# Mutating a nanobody against a Nonomuraea peptidase inhibitor family I36 protein

The surface this nanobody covers is built mostly from beta strands and their adjoining loops, and it mixes aromatic, aliphatic and charged side chains. It belongs to the target, a peptidase inhibitor family I36 protein from Nonomuraea. All structures and outcomes here are computed, so experiments might show different effects on binding.

Target sequence: MKRVAIAGLMVAAGLVSSSSPATADAGGPKYGCAVGDICFYEDSGLTKKISTGQTGNWSGSGTYSATRAVFNNGTMGGFDHVNLTIRYTWENQVMEDTICVHVAEPRKAWLGIARFDFPLDPIRVQWVPADTVGCDV

Starting nanobody sequence: EVQLQASGGGLVQPGGSLRLSCAASGIPLNNYLVSWYRQAPGKQREVVATILYSGGTKYQDSVEGRFTISRDMAKNTVYLQMNSLKPEDTAVYFCNAHDIGDLGKDYWGQGTQVTVSS

In silico complex, binder last:
Amino acid sequence: MKRVAIAGLMVAAGLVSSSSPATADAGGPKYGCAVGDICFYEDSGLTKKISTGQTGNWSGSGTYSATRAVFNNGTMGGFDHVNLTIRYTWENQVMEDTICVHVAEPRKAWLGIARFDFPLDPIRVQWVPADTVGCDV
Amino acid sequence: EVQLQASGGGLVQPGGSLRLSCAASGIPLNNYLVSWYRQAPGKQREVVATILYSGGTKYQDSVEGRFTISRDMAKNTVYLQMNSLKPEDTAVYFCNAHDIGDLGKDYWGQGTQVTVSS
């Protein structure tokens, strides 16, 4: 009796499963943010992503209104930090200011997170080098 | 350990000038919204001047044109230049650093007394 079905067929299944626990996410959580993007969230827990993120420099208003957190999942190296221009209310006046958002690093995703104590409107994304003034960790 | 050290207060006659300093250690001040507050006896603490992350400035109406907030990043220090001082400016002055991007984490300096009287 020949054992045809036995071996060859099940081998395929095994090989696929060994294709990697790369999903083990050695770089940490990504919060639904595509690699190369900075992403915006309406909650400080980064569970409610607003629209699509931004891969490049961007200007606008209203697209990300009510932002409570951001995550910089940019590609490390070069221009991997973001000067983020935000519009917000402070002491009953509308303010416009620019903060630096660090890039997330493998196993240190928290470096790429800024969480705000009030909702605000990101209006400009400018990708900048890590040594830009204000981009200290 | 983060510390803000406010200094430069004193007694001055009306029309005089003072320069307050807020020197920081443990944090780079250009990563914060930095404000001067004041509290007169029997009054609530009020914001007087603010310097933004970008270096933009905001003032309470009663001091605009007389007070100037500025920042020296090499010395990690924020200043309040107070000109044309009036008795109504008499208060304890405090500096504050507010981290918008870290859930509004605050640091406060100790107060420095400003007294304007003849």

Residues are numbered sequentially along each chain, without an antibody numbering scheme.

In the starting model, the binder's CDR1 places N31 against target G134 and L33 against target W90, while framework V47 meets target E91. In CDR2, L52, Y53 and S54 gather around target D97, and K58 rests on target M95. In CDR3, I100 lies against target Y88 and F116, and residues 101 to 103 form backbone hydrogen bonds with target R115.

Each candidate carries one mutation and is compared with the parent sequence, the best design up to that point.

## L52V

The predicted effect of L52V on binding is negative. In CDR2, valine touches target D97 just as leucine does, and the binder even adds contacts with target Y88, E91 and M95. The contacts therefore leave the decline unexplained, though the shorter side chain may fill the space less well. The parent keeps L52.

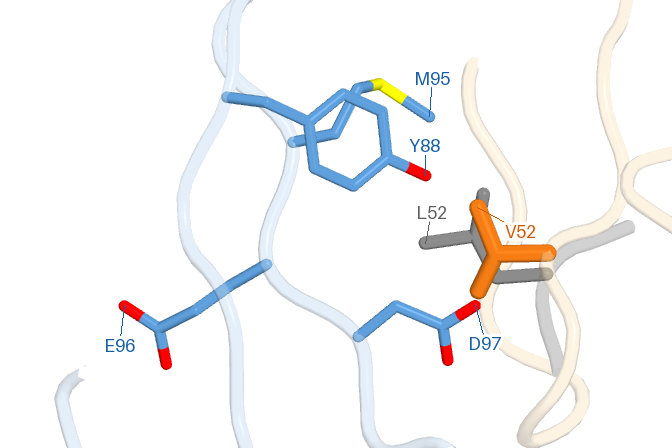
L52V beside target Y88, M95, E96 and D97, with the old side chain in gray, the new one in orange and target residues in blue. Each close-up shows one of several predicted models, with close polar atoms joined by dashes; some don't hold up in repeat predictions, and the text doesn't count them.

## L33P

The L33P variant is predicted to associate with the target far less readily than the parent. In CDR1, leucine lies against target W90, whereas proline only grazes target R3 and Y88. The binder shifts: I100 finds new partners in target D117 and F118, but G101 and L103 lose their backbone bonds to target R115. Losing the W90 contact plausibly unsettles the whole arrangement, and L33 stays.

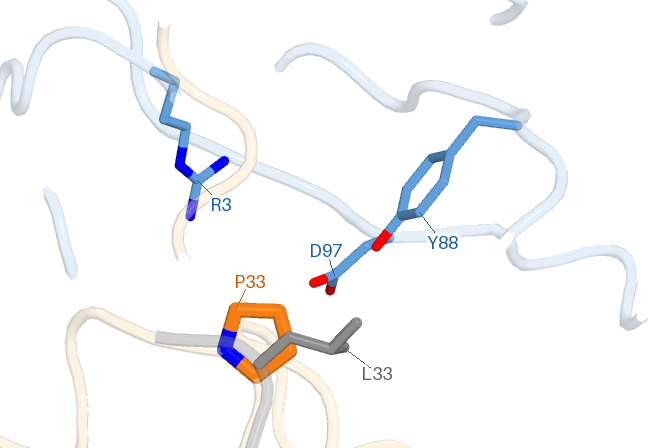
L33P with target R3, Y88 and D97, the old binder overlaid on the new pose.

## K58D

The K58D variant is a much weaker predicted binder than the parent. Aspartate keeps this CDR2 position's contact with target M95 and adds Q93, so lost contact is not the explanation. More likely, a short, negative side chain is a poor substitute for a long, positive one on a stretch bearing target E91, E96 and D97. The mutation is dropped.

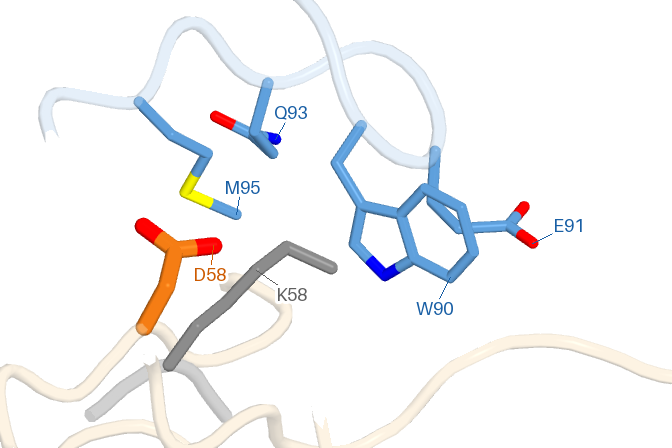
K58D with target W90, E91, Q93 and M95.

## L33F

With L33F, the modelled interaction is badly undermined. Phenylalanine retains leucine's contact with target W90 and also reaches Y88. An aromatic ring among aromatics looks attractive, but this one may be too broad and rigid for the space. Touching more residues does not guarantee a better fit, and the parent is unchanged.

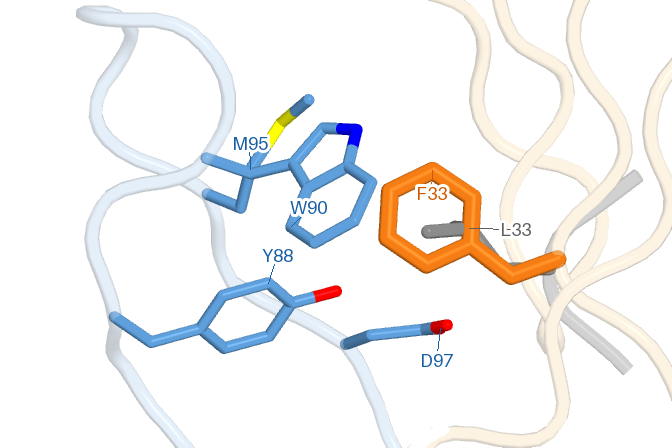
L33F with target Y88, W90, M95 and D97.

## D102N

D102N has a positive effect on predicted binding. Both residues make the same backbone hydrogen bond from CDR3 to target R115. Binder Y37 gains contact with target E91, but it also does so in several poorer candidates. One possible explanation is that asparagine keeps aspartate's shape while removing a negative charge from an interface already rich in acids. This candidate becomes the parent sequence.

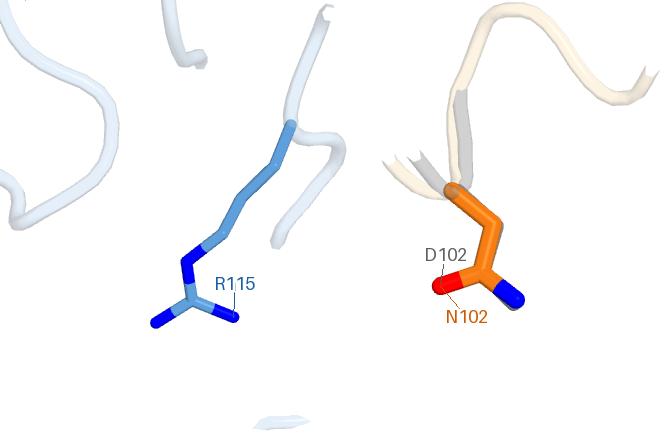
D102N with target R115.

## K58L

The target is expected to bind the K58L variant far less readily than the new parent. There, K58 touches target Q93 and M95 and hydrogen bonds to the backbone of V94. Leucine contacts W90 and M95 but cannot make that bond. Although binder T50 gains a hydrogen bond to target W90, Y37 and Y59 lose theirs to target E91 and Q93. Together with K58D, this suggests that lysine's reach and charged tip both matter, and K58 is retained.

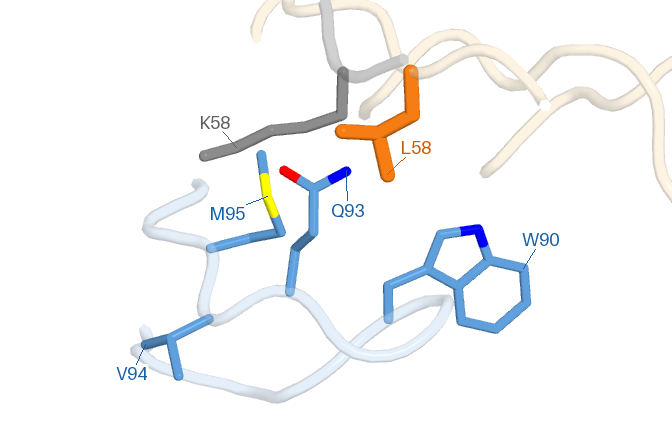
K58L with target W90, Q93, V94 and M95.

## N102K

The N102K variant binds more weakly than the parent in the prediction. The backbone bond to target R115 persists, so the contacts offer no explanation. Lysine may sit uneasily near the positive arginine. Since asparagine outperforms both aspartate and lysine, the position appears to prefer a neutral side chain, and N102 remains.

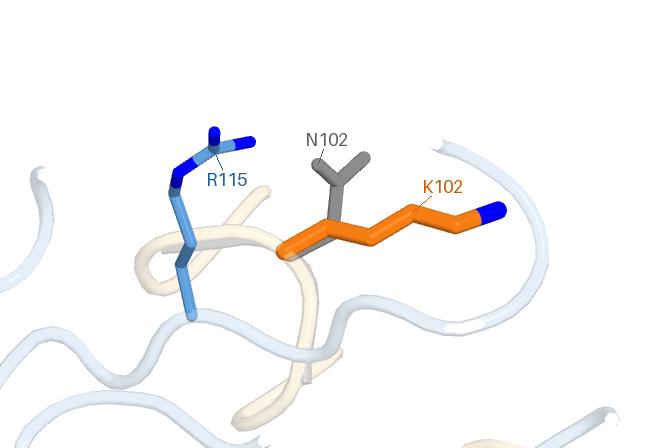
N102K with target R115.

## L103G

L103G undermines the computed interaction. In CDR3, leucine both hydrogen bonds through its backbone to target R115 and lies against that residue. Glycine preserves the bond but loses the packing. Arginine has a hydrocarbon stem that a nonpolar neighbor can cover, which is probably what leucine contributes. The mutation is not kept.

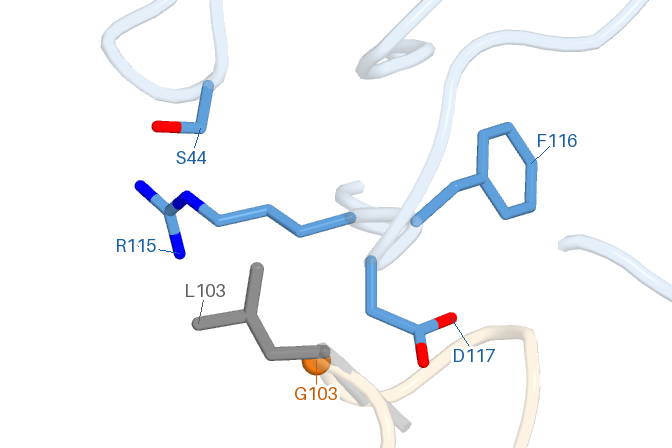
L103G with target S44, R115, F116 and D117.

## L103A

The modelled effect of L103A on binding is negative. Like glycine, alanine keeps the backbone bond to target R115 without replacing leucine's packing. Because alanine is less flexible than glycine and still falls short, missing side-chain bulk is the likelier cause in both cases. The parent keeps L103.

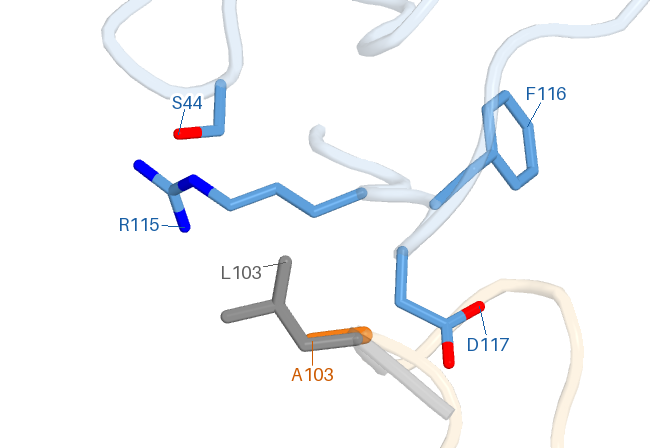
L103A with target S44, R115, F116 and D117.

## G101S

The G101S variant is predicted to associate about as readily as the parent. Serine maintains glycine's backbone bond from CDR3 to target R115 and adds contact with F116. Meanwhile, binder I100 trades target F116 for F118, and Y37 loses its packing against target E91. These gains and losses may cancel. A small side chain is tolerated here, but serine is not carried forward.

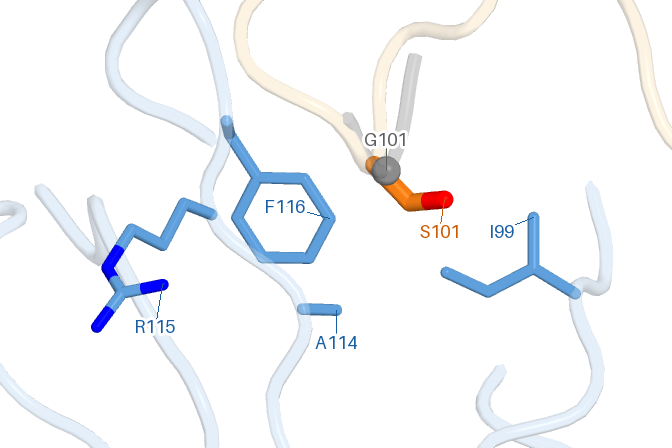
G101S with target I99, A114, R115 and F116.

## N31L

In predicted binding, the N31L variant is much the same as the parent. The CDR1 asparagine only brushes target G134 and V137, while leucine settles against both. These residues lie at the end of the target chain, where extra nonpolar contact may be worth little. N31 stays.

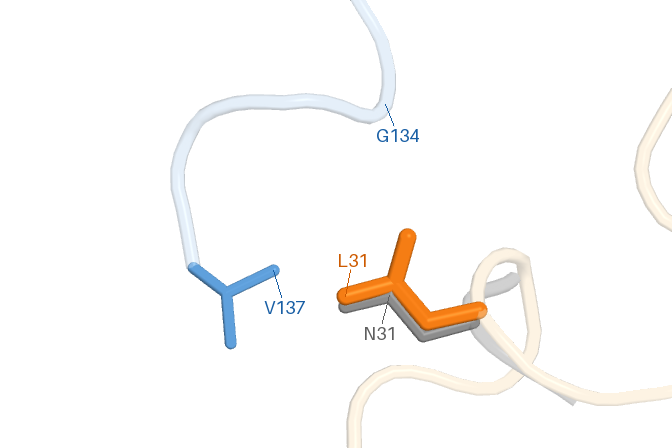
N31L with target G134 and V137.

## G104R

With G104R, the predicted interaction is severely undermined. The CDR3 glycine lies just within reach of target D117, so a salt bridge from arginine might seem possible. However, the variant cannot be placed reliably on the target, leaving no contacts to interpret. The loop may need glycine's small size or its freedom to bend, and G104 is retained.

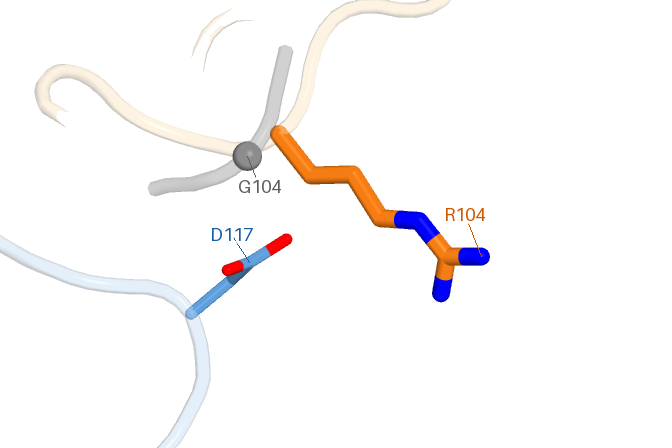
G104R with target D117.

## Y59T

The computed effect of Y59T on binding is roughly neutral. In CDR2, tyrosine hydrogen bonds through its backbone to target Q93, whereas threonine makes only glancing contact there. Neither the ring nor that bond seems to contribute much. With nothing gained, the parent keeps Y59.

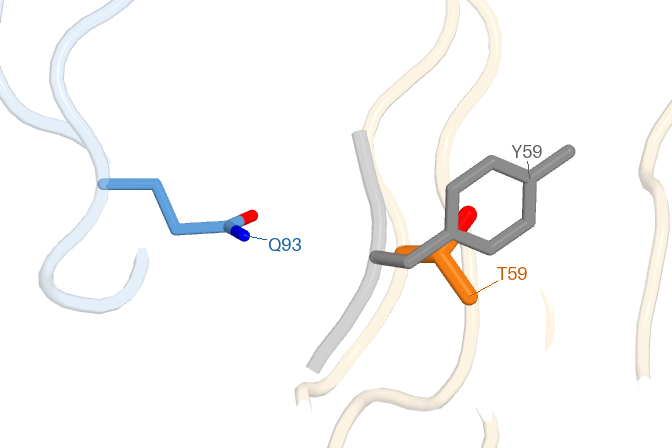
Y59T with target Q93.

## I100V

The I100V variant is expected to associate less readily than the parent. In CDR3, isoleucine spans target Y88 and F116, but valine, one carbon smaller, reaches only F116. The two share a branched shape, so the loss probably reflects incomplete filling of this aromatic patch. I100 remains.

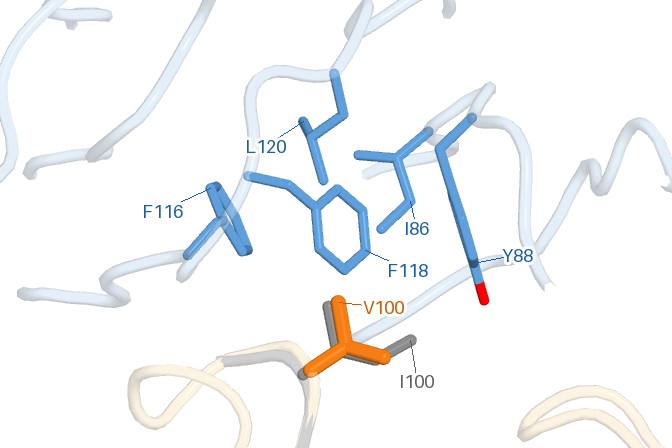
I100V with target I86, Y88, F116, F118 and L120.

## L103I

The L103I variant is a far weaker binder than the parent in the model. Isoleucine still lies against target R115, but the backbone bond disappears, and binder I100 loses contact with target F116. Isoleucine branches closer to the backbone than leucine does, which may push the loop out of line. That would explain why it costs more than glycine or alanine, both of which keep the bond. The mutation is discarded.

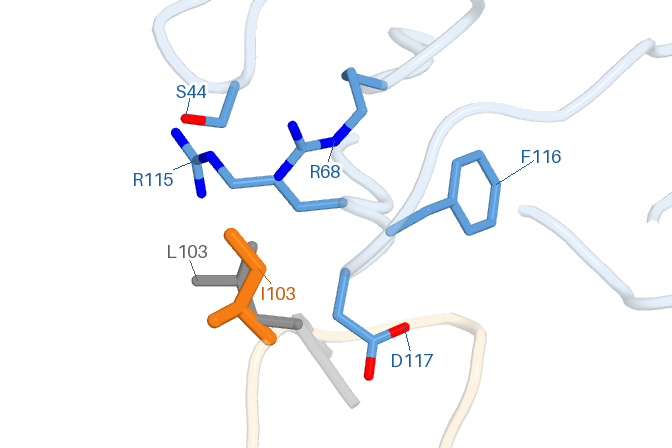
L103I with target S44, R68, R115, F116 and D117.

## L33Y

L33Y greatly undermines the predicted interaction. Leucine rests against target W90, but the tyrosine variant yields no trustworthy binding arrangement, so its contacts are unknown. Alongside proline and phenylalanine, the result suggests that this CDR1 site needs a medium-sized, flexible, nonpolar side chain. The parent keeps L33.

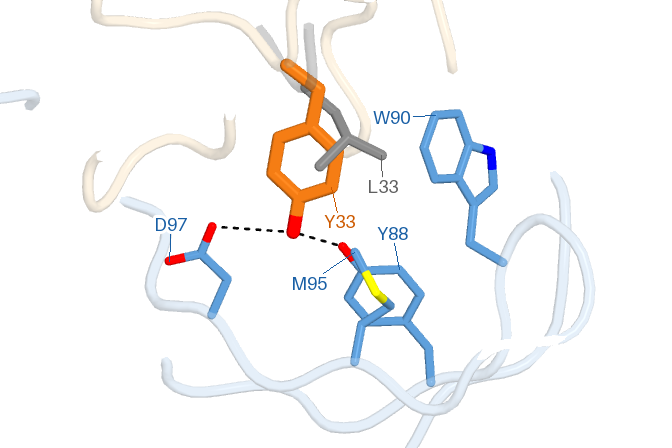
L33Y with target Y88, W90, M95 and D97.

## G101P

The predicted effect of G101P on binding is positive. Proline preserves glycine's backbone bond to target R115 and adds packing against I99 and A114. Lacking an amide hydrogen, it must make that bond through its carbonyl. Its ring probably fills a nonpolar space that neither glycine nor serine occupies, and may also stiffen CDR3 in a useful shape. This candidate becomes the parent sequence.

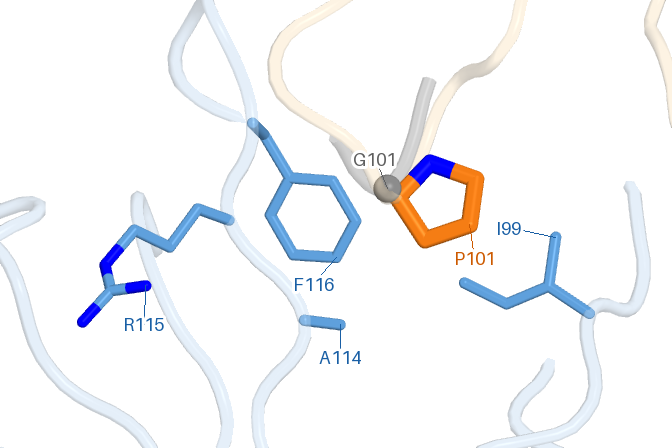
G101P with target I99, A114, R115 and F116.

## The resulting design

The best design overall carries G101P and D102N, adjacent mutations in CDR3. Its predicted binding is far better than that of the starting nanobody, and its interface is modelled with confidence.

Final sequence: EVQLQASGGGLVQPGGSLRLSCAASGIPLNNYLVSWYRQAPGKQREVVATILYSGGTKYQDSVEGRFTISRDMAKNTVYLQMNSLKPEDTAVYFCNAHDIPNLGKDYWGQGTQVTVSS

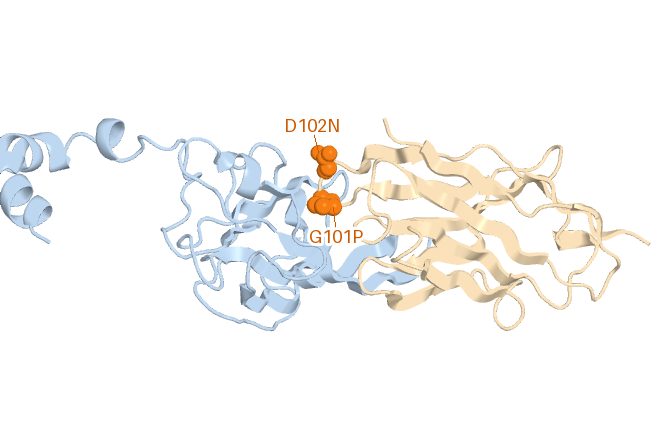
The whole final complex, with the target in pale blue, the binder in pale orange and the side chains changed by G101P and D102N as orange spheres.

## What this target wants from a binder

The predictions favor a CDR3 that pairs with the backbone of target R115 and fills the nonpolar spaces around it. Isoleucine at binder position 100 covers target Y88, F116 and F118, proline at 101 meets target I99 and A114, and leucine at 103 lies along R115. Among the residues tried, neutral asparagine does best at 102, and glycine is preferable to arginine at 104.

Outside CDR3, the models favor leucine at 33 against target W90, leucine at 52 against target M95 and D97, and lysine at 58 reaching the backbone of target V94. Binder Y53 and S54 hydrogen bond to target D97, and Y37 to target E91, though these positions are untested. Positions 31 and 59 each tolerate the one substitution tried.

The changes to avoid, on these predictions, are proline or aromatic rings at 33, aspartate or leucine at 58, a charge at 102, isoleucine at 103, arginine at 104, and smaller side chains at 52, 100 or 103. Nonpolar bulk appears to help only where its shape fits and the backbone pairing with target R115 survives.